A nanobody against a DUF4388 domain

A tyrosine just past the end of an acidic helix marks this site on a DUF4388 domain-containing protein from Nitrospirota. All structures and outcomes here come from computation, not from measurements of binding.

Target: MAVLKVFADVLQDFHEKKKNGALYVSVAVASENLIRFYFRDGEIYHLSYGATADRECLDILDCYDLDKAVYFDGMKSAVASSTLPRTRDLISAIRRTGKNVFID

Starting nanobody: QVQLVETGGGLVQAGGSLRLSCATSGFLSGIIMMGWYRQAPGKERELVASILSSGLAMYADSVKGRFTISRDNAKNTISLEMNSLKPDDTAVYYCNIRQGRFGGINNWGQGTQVTVSS

This is the structural model for those sequences.
């Protein structure tokens, strides 16, 4: 059963628990693509949305409401590193947006 | 301050077309997204189409293939080309600009009525 949660709290929990895997997040405006957050030892090292990646994905994350999230333990990106802000700073920025998500 | 003025609304028969325009003026620094929302009677305002400063456009499923958003940076305008209109598209359409990242400000126009008769 999906539970509504503050999105920044979900990311914070994954960060603290040092998760390794991918979090797939849908955007409430219906779309063919999902935002994919890739975690390595709790650090977000890659974001994608279709062909869009990393810093450009931050604007998508900022501007659109989120809907559902599903976690795939152990899933990795082919991209090994990125130019993203530190995970703690990214979570802090996302918290200012007040976004919620339904997660199982 | 940012000022947004929508034009191009009106009455049209199903299957017809309209083009909405949004003139923007004032303090335009830091725009990250421009878009069109709509609100039908008894319903919540919903995103119809948006364009990020990068040029990435995003559309609600209900309008994909029928509506096209475009931006003219030289004239500080955004437009919504609306084709194959349906009665369900009847709503007040609002122009929106988002300024500032993560905790930024939304600016709204006054809206323009679009009515699609069957």
């Amino acid at each position: 059963m999906a539970v509504l949660k503050v999105f920044a709290d979900v990311l914070q929990d994954f960060h603290e628990k040092k998760k390794n895997g991918a979090l797939y997040v849908s955007v409430a405006v219906a779309s063919e693509n999902l935002i994919r957050f890739y975690f390595r030892d709790g650090e977000i090292y890659h974001l994608s949305y279709g062909a869009t990646a990393d810093r450009e994905c931050l604007d998508i994350l900022d501007c659109y409401d989120l809907d559902k999230a599903v976690y795939f333990d152990g899933m990795k990106s082919a991209v090994a590193s990125s130019t993203l802000p530190r995970t703690r700073d990214l979570i802090s920025a996302i918290r200012r947006t007040g976004k919620n998500v339904f997660i199982d | 301050q940012v000022q947004l003025v929508e034009t191009g609304g009106g009455l049209v028969q199903a299957g017809g077309s309209l083009r909405l325009s949004c003139a923007t003026s004032g303090f335009l620094s830091g725009i990250i997204m421009m878009g069109w929302y709509r609100q039908a009677p008894g319903k919540e305002r919903e995103l119809v189409a948006s364009i990020l400063s990068s040029g990435l456009a995003m559309y609600a499923d209900s309008v994909k293939g029928r509506f096209t958003i475009s931006r003219d940076n030289a004239k500080n305008t955004i437009s919504l080309e609306m084709n194959s209109l349906k009665p369900d598209d009847t709503a007040v359409y609002y122009c929106n600009i988002r300024q500032g990242r993560f905790g930024g400000i939304n600016n709204w126009g006054q809206g323009t009525q679009v009515t699609v008769s069957s």

Numbering runs sequentially along each chain, without an antibody scheme. The binder's CDR2 lies against target Tyr64 and the preceding helix, CDR1 meets target Cys63, and CDR3 reaches target Asp62 and a second helix. Substitutions are always in the binder, and each mutant is built on and compared with the best design so far.

Is a mutant with valine in place of Met33 and proline in place of Gly100 stronger, weaker or unchanged? Prediction: much weaker. Met33 rests on target Cys63 and Gly100 grazes target Asp62, but the mutant has no reliable placement. Valine's shorter reach or proline's rigidity could be responsible.

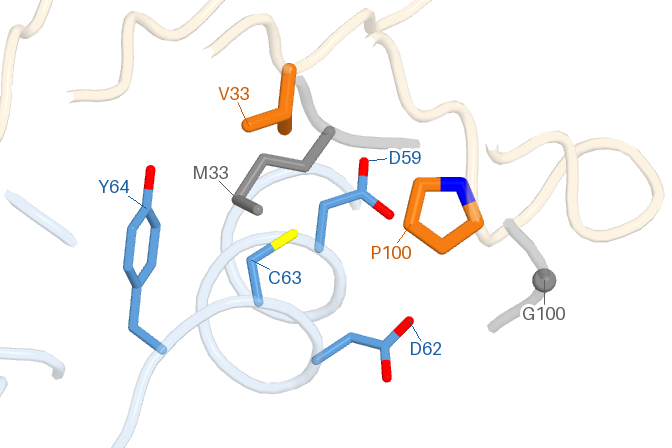
Valine in place of Met33 and proline in place of Gly100 near target Cys63 and Asp62, with old side chains gray, new ones orange and target residues blue. Here and below, any dashes link polar atoms that lie close in one sampled model; the description keeps to bonds found in a majority of the models.

What happens to binding with aspartate in place of Ser50 and histidine in place of Arg98? Prediction: it deteriorates sharply. Ser50 hydrogen-bonds to target Tyr64, and Arg98 forms a salt bridge with target Asp62. No convincing complex emerges, perhaps because the binder becomes more negative against an acidic surface.

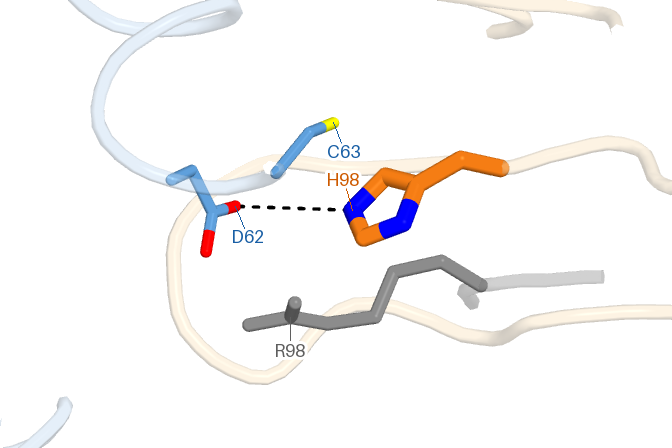
Histidine in place of Arg98, beside target Asp62 and Cys63.

Does the binder hold on as well with aspartate in place of Leu52 and methionine in place of Phe102? Prediction: no, far less well. Leu52 covers target Asp59, Ile60, Cys63 and Tyr64, while Phe102 nestles between the helices against target Leu58, Ala93 and Ile94. The mutant's placement is uncertain; burying a charge or losing the ring may each be costly.

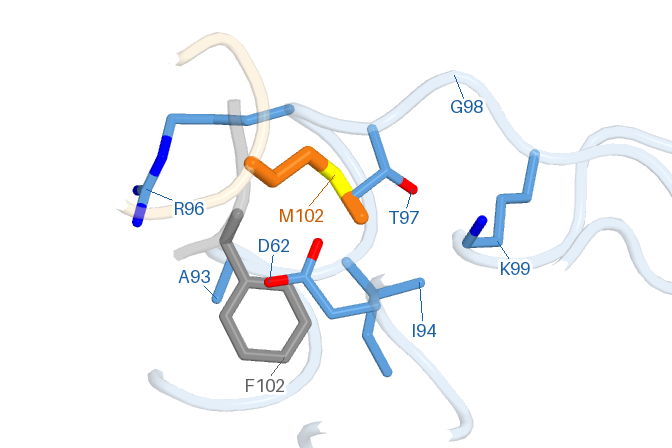
Methionine in place of Phe102, overlaid on the earlier pose near target Ala93, Ile94 and Thr97.

Good or bad for binding: phenylalanine in place of Leu52 and alanine in place of Gly103? Prediction: good, and both are carried forward. Phe52 keeps leucine's partners, Ala103 brushes target Asp62, and binder Ser54 gains a hydrogen bond to target Glu56. Fuller packing or a stiffer CDR3 might explain the gain.

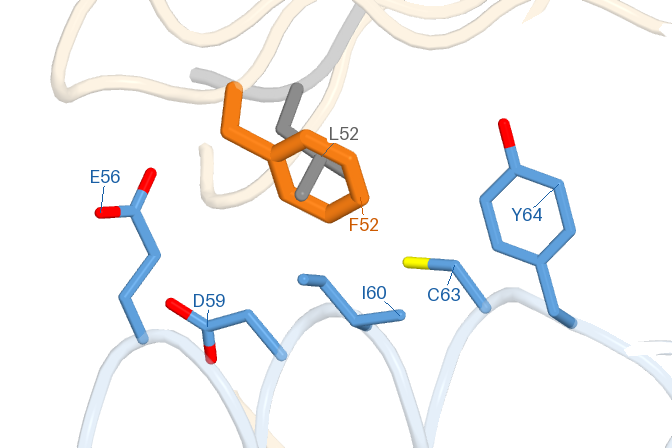
Phenylalanine in place of Leu52, among target Asp59, Ile60, Cys63 and Tyr64.

Stronger, weaker or unchanged: isoleucine in place of Ser54 and tyrosine in place of Phe102? Prediction: much weaker, with no dependable pose. Isoleucine cannot make serine's hydrogen bond to target Glu56, and tyrosine's hydroxyl may not suit the pocket lined by target Leu90 and Ile94.

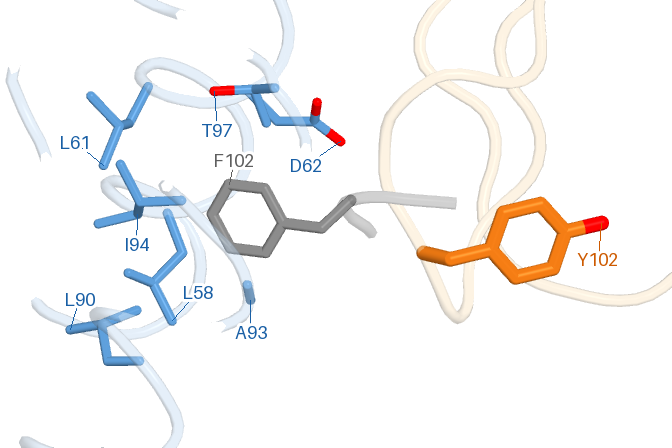
Tyrosine in place of Phe102, overlaid on the earlier pose near target Leu58, Leu90 and Ile94.

How does binding respond to leucine in place of Phe52 and tyrosine in place of Arg101? Prediction: it declines. Leu52 lets go of target Ile60. Tyr101 still leans on target Arg55 but lacks arginine's hydrogen bond to that backbone and its salt bridge to target Asp59. Either loss could contribute.

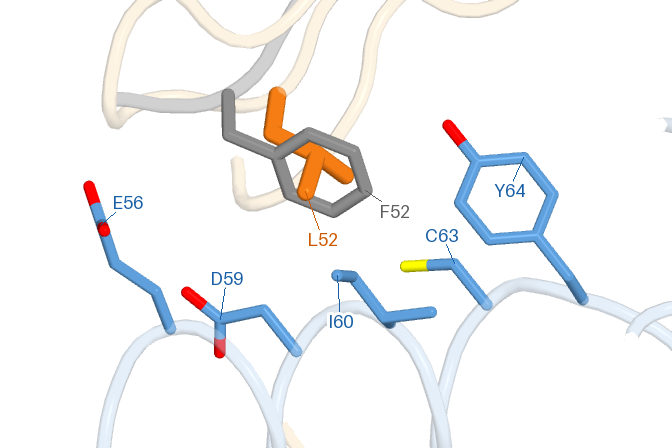
Leucine in place of Phe52, near target Ile60, Cys63 and Tyr64.

Is the target held as well with phenylalanine in place of Met33 and arginine in place of Ser53? Prediction: yes, and even better, so both stay. Phe33 takes over the contact with target Cys63. Where serine had no steady partner, Arg53 forms a salt bridge with target Asp59, a plausible source of the gain.

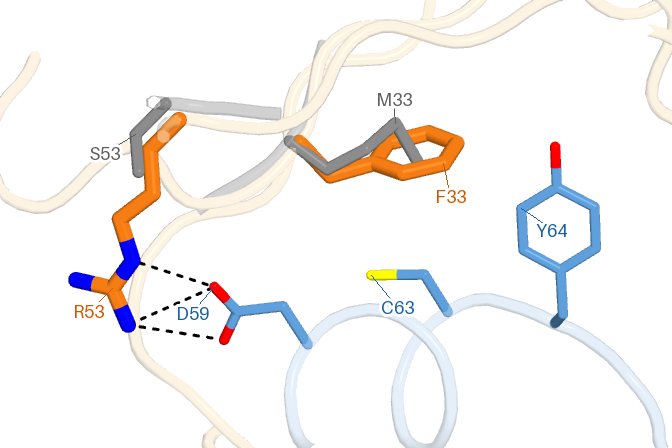
Phenylalanine in place of Met33 and arginine in place of Ser53, by target Cys63 and Asp59.

Are tyrosine in place of Phe52 and lysine in place of Arg53 good or bad for binding? Prediction: very bad. The model finds no trustworthy arrangement. A hydroxyl may disturb the packing around target Ile60 and Tyr64, or lysine may pair less well with target Asp59.

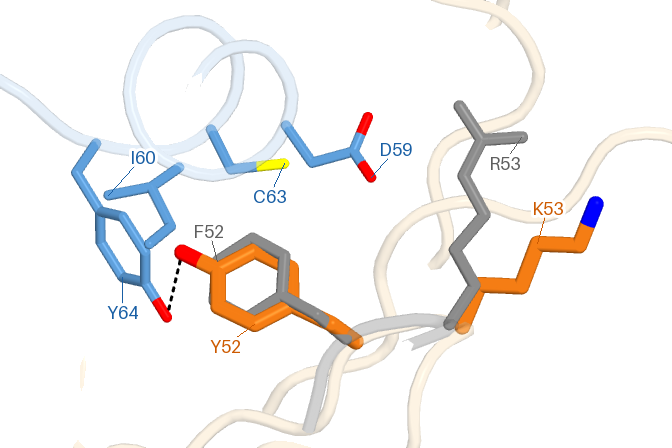
Tyrosine in place of Phe52 and lysine in place of Arg53, near target Asp59, Ile60 and Tyr64.

Do leucine in place of Phe52 and isoleucine in place of Ala57 make binding stronger, weaker or no different? Prediction: stronger, and this becomes the best design so far. Leu52 again gives up target Ile60, and position 57 has no steady contact before or after. However, binder Phe33 now reaches target Tyr64, and binder Leu47 and Met58 reach target Val29, suggesting a favorable shift in fit. Position 52 evidently needs no ring.

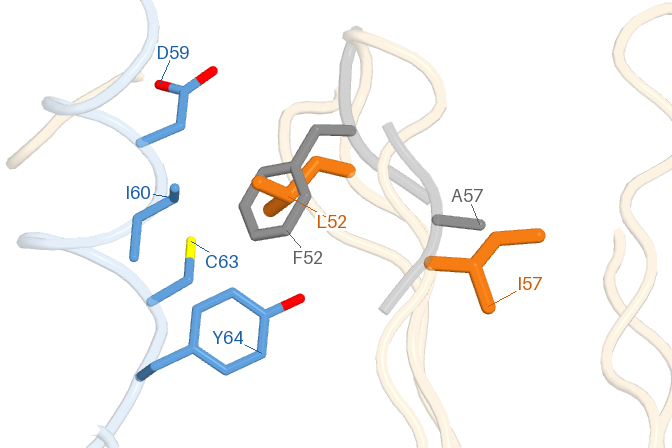
Leucine in place of Phe52 and isoleucine in place of Ala57, with target Ile60, Cys63 and Tyr64.

What becomes of binding with methionine in place of Phe33 and tyrosine in place of Arg53? Prediction: it falls steeply. Met33 keeps target Cys63 but loses Tyr64, and the uncharged Tyr53 finds no lasting partner to replace the salt bridge with target Asp59.

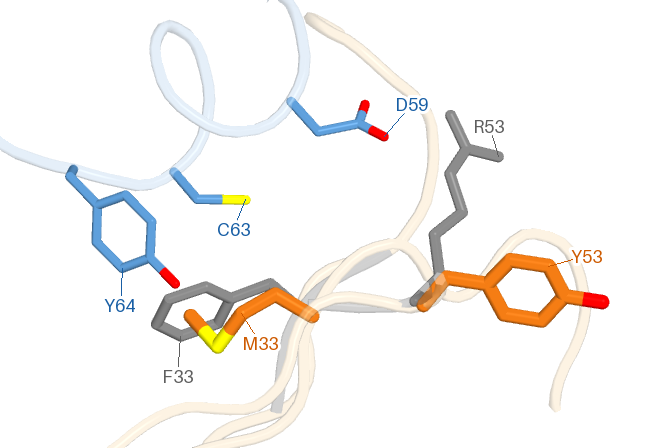
Methionine in place of Phe33 and tyrosine in place of Arg53, near target Asp59, Cys63 and Tyr64.

Does the grip hold with aspartate in place of Leu56 and phenylalanine in place of Tyr59? Prediction: no, it loosens greatly. Position 56 trades packing against target Tyr49 and Ile60 for a hydrogen bond to target Thr52. Position 59 only skims target Val29 and Ala30 either way, so the lost hydrophobic cover is the likelier cause.

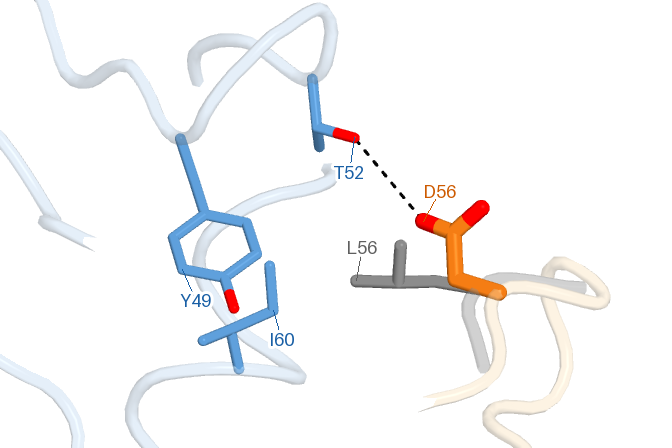
Aspartate in place of Leu56, beside target Tyr49, Thr52 and Ile60.

Good or bad on the present design: aspartate in place of Ser50 and histidine in place of Arg98? Prediction: very bad again, with no credible pose. Here Ser50 still bonds to target Tyr64, while Arg98 lies against target Cys63 and hydrogen-bonds to its backbone, which histidine may be too short to reach.

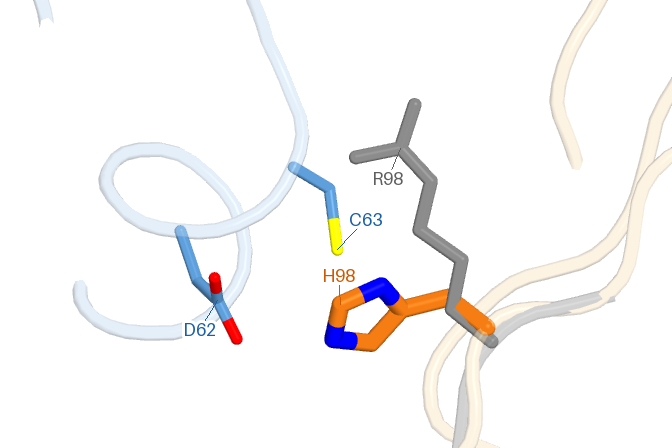
Histidine in place of Arg98, overlaid on the earlier pose near target Asp62 and Cys63.

Is binding stronger, weaker or level with leucine in place of Ser50 and serine in place of Phe102? Prediction: much weaker, and the binder's position is unresolved. Leucine cannot hydrogen-bond to target Tyr64 and may crowd it, while serine would probably leave the pocket at target Leu61 and Ile94 empty.

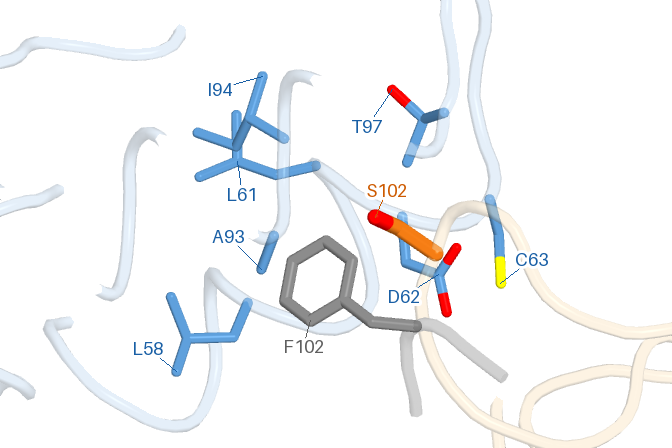
Serine in place of Phe102, overlaid on the earlier pose near target Leu61, Ala93 and Ile94.

What do lysine in place of Arg101 and valine in place of Phe102 do to binding? Prediction: it worsens greatly. Lys101 preserves the salt bridge to target Asp59 but loses target Arg55 and Leu58. Val102 touches only target Arg96 and Thr97, giving up the pocket and the backbone hydrogen bond to target Asp62, which is probably the larger cost.

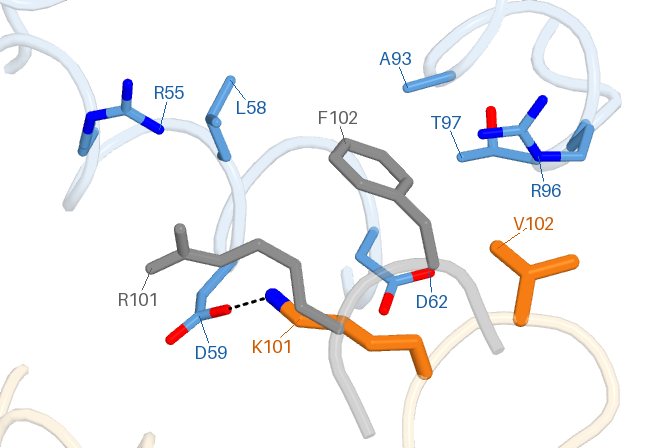
Lysine in place of Arg101 and valine in place of Phe102, near target Asp59, Arg96 and Thr97.

Does the binder hold as firmly with valine in place of Met58 and leucine in place of Arg101? Prediction: no, less firmly. The shorter Val58 keeps target Tyr64 but loses Val29 and Tyr49. Leu101 rests on target Leu58 and Asp62 without arginine's polar bonds.

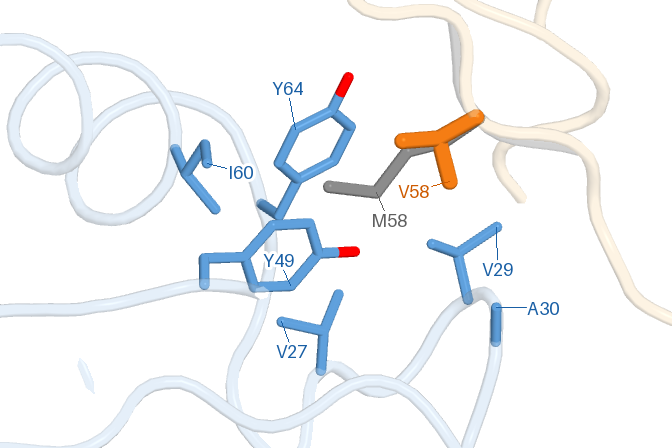
Valine in place of Met58, near target Val29, Tyr49 and Tyr64.

Good or bad for binding: glutamine in place of Phe33 and serine in place of Arg53? Prediction: very bad. Gln33 retains target Cys63 but not Tyr64, and Ser53 merely grazes target Asp59. CDR3 also loses hydrogen bonds to the target backbone, so the effect seems to spread.

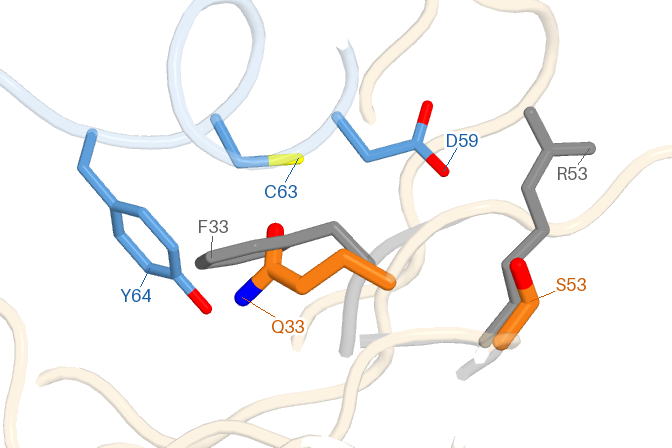
Glutamine in place of Phe33 and serine in place of Arg53, by target Asp59, Cys63 and Tyr64.

Stronger, weaker or unchanged: leucine in place of Met58 and asparagine in place of Arg101? Prediction: about unchanged, and neither is kept. Binder Leu58 holds target Tyr49 and Tyr64 and swaps Val29 for Ala30. Asn101 loses the salt bridge to target Asp59, but binder Asp61 gains hydrogen bonds to the backbone of target Val29 and Ser31, which may compensate.

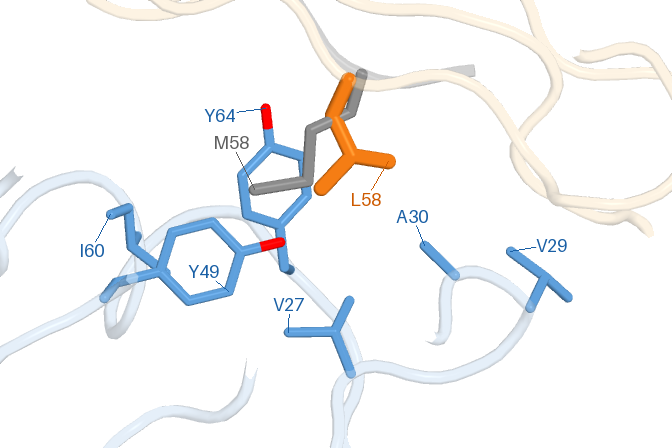
Leucine in place of Met58, near target Ala30, Tyr49 and Tyr64.

The best design overall carries Phe33, Arg53, Ile57 and Ala103, with Leu52 restored. It has a confidently modelled interface and is predicted to bind far better than the start.

Final nanobody: QVQLVETGGGLVQAGGSLRLSCATSGFLSGIIFMGWYRQAPGKERELVASILRSGLIMYADSVKGRFTISRDNAKNTISLEMNSLKPDDTAVYYCNIRQGRFAGINNWGQGTQVTVSS

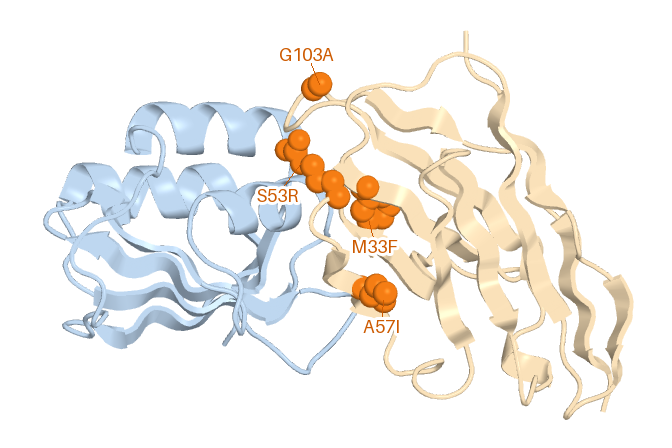
The final complex, with the target pale blue, the binder pale orange and side chains that differ from the start as orange spheres.

What does this target want? Substitutions come in pairs, so individual preferences are inferences. The predictions favor hydrophobic cover around target Cys63, Tyr64 and Tyr49: phenylalanine at binder position 33, leucine or phenylalanine at 52, leucine at 56, and methionine or leucine at 58, with a small serine at 50 bonding to Tyr64. They favor arginines at binder positions 53 and 98 along the acidic helix, and phenylalanine at 102 between the helices. Arginine at 101 fits too, though it appears replaceable. They disfavor aspartate at 50, 52 or 56, a ring hydroxyl at 52 or 102, and smaller side chains at 102.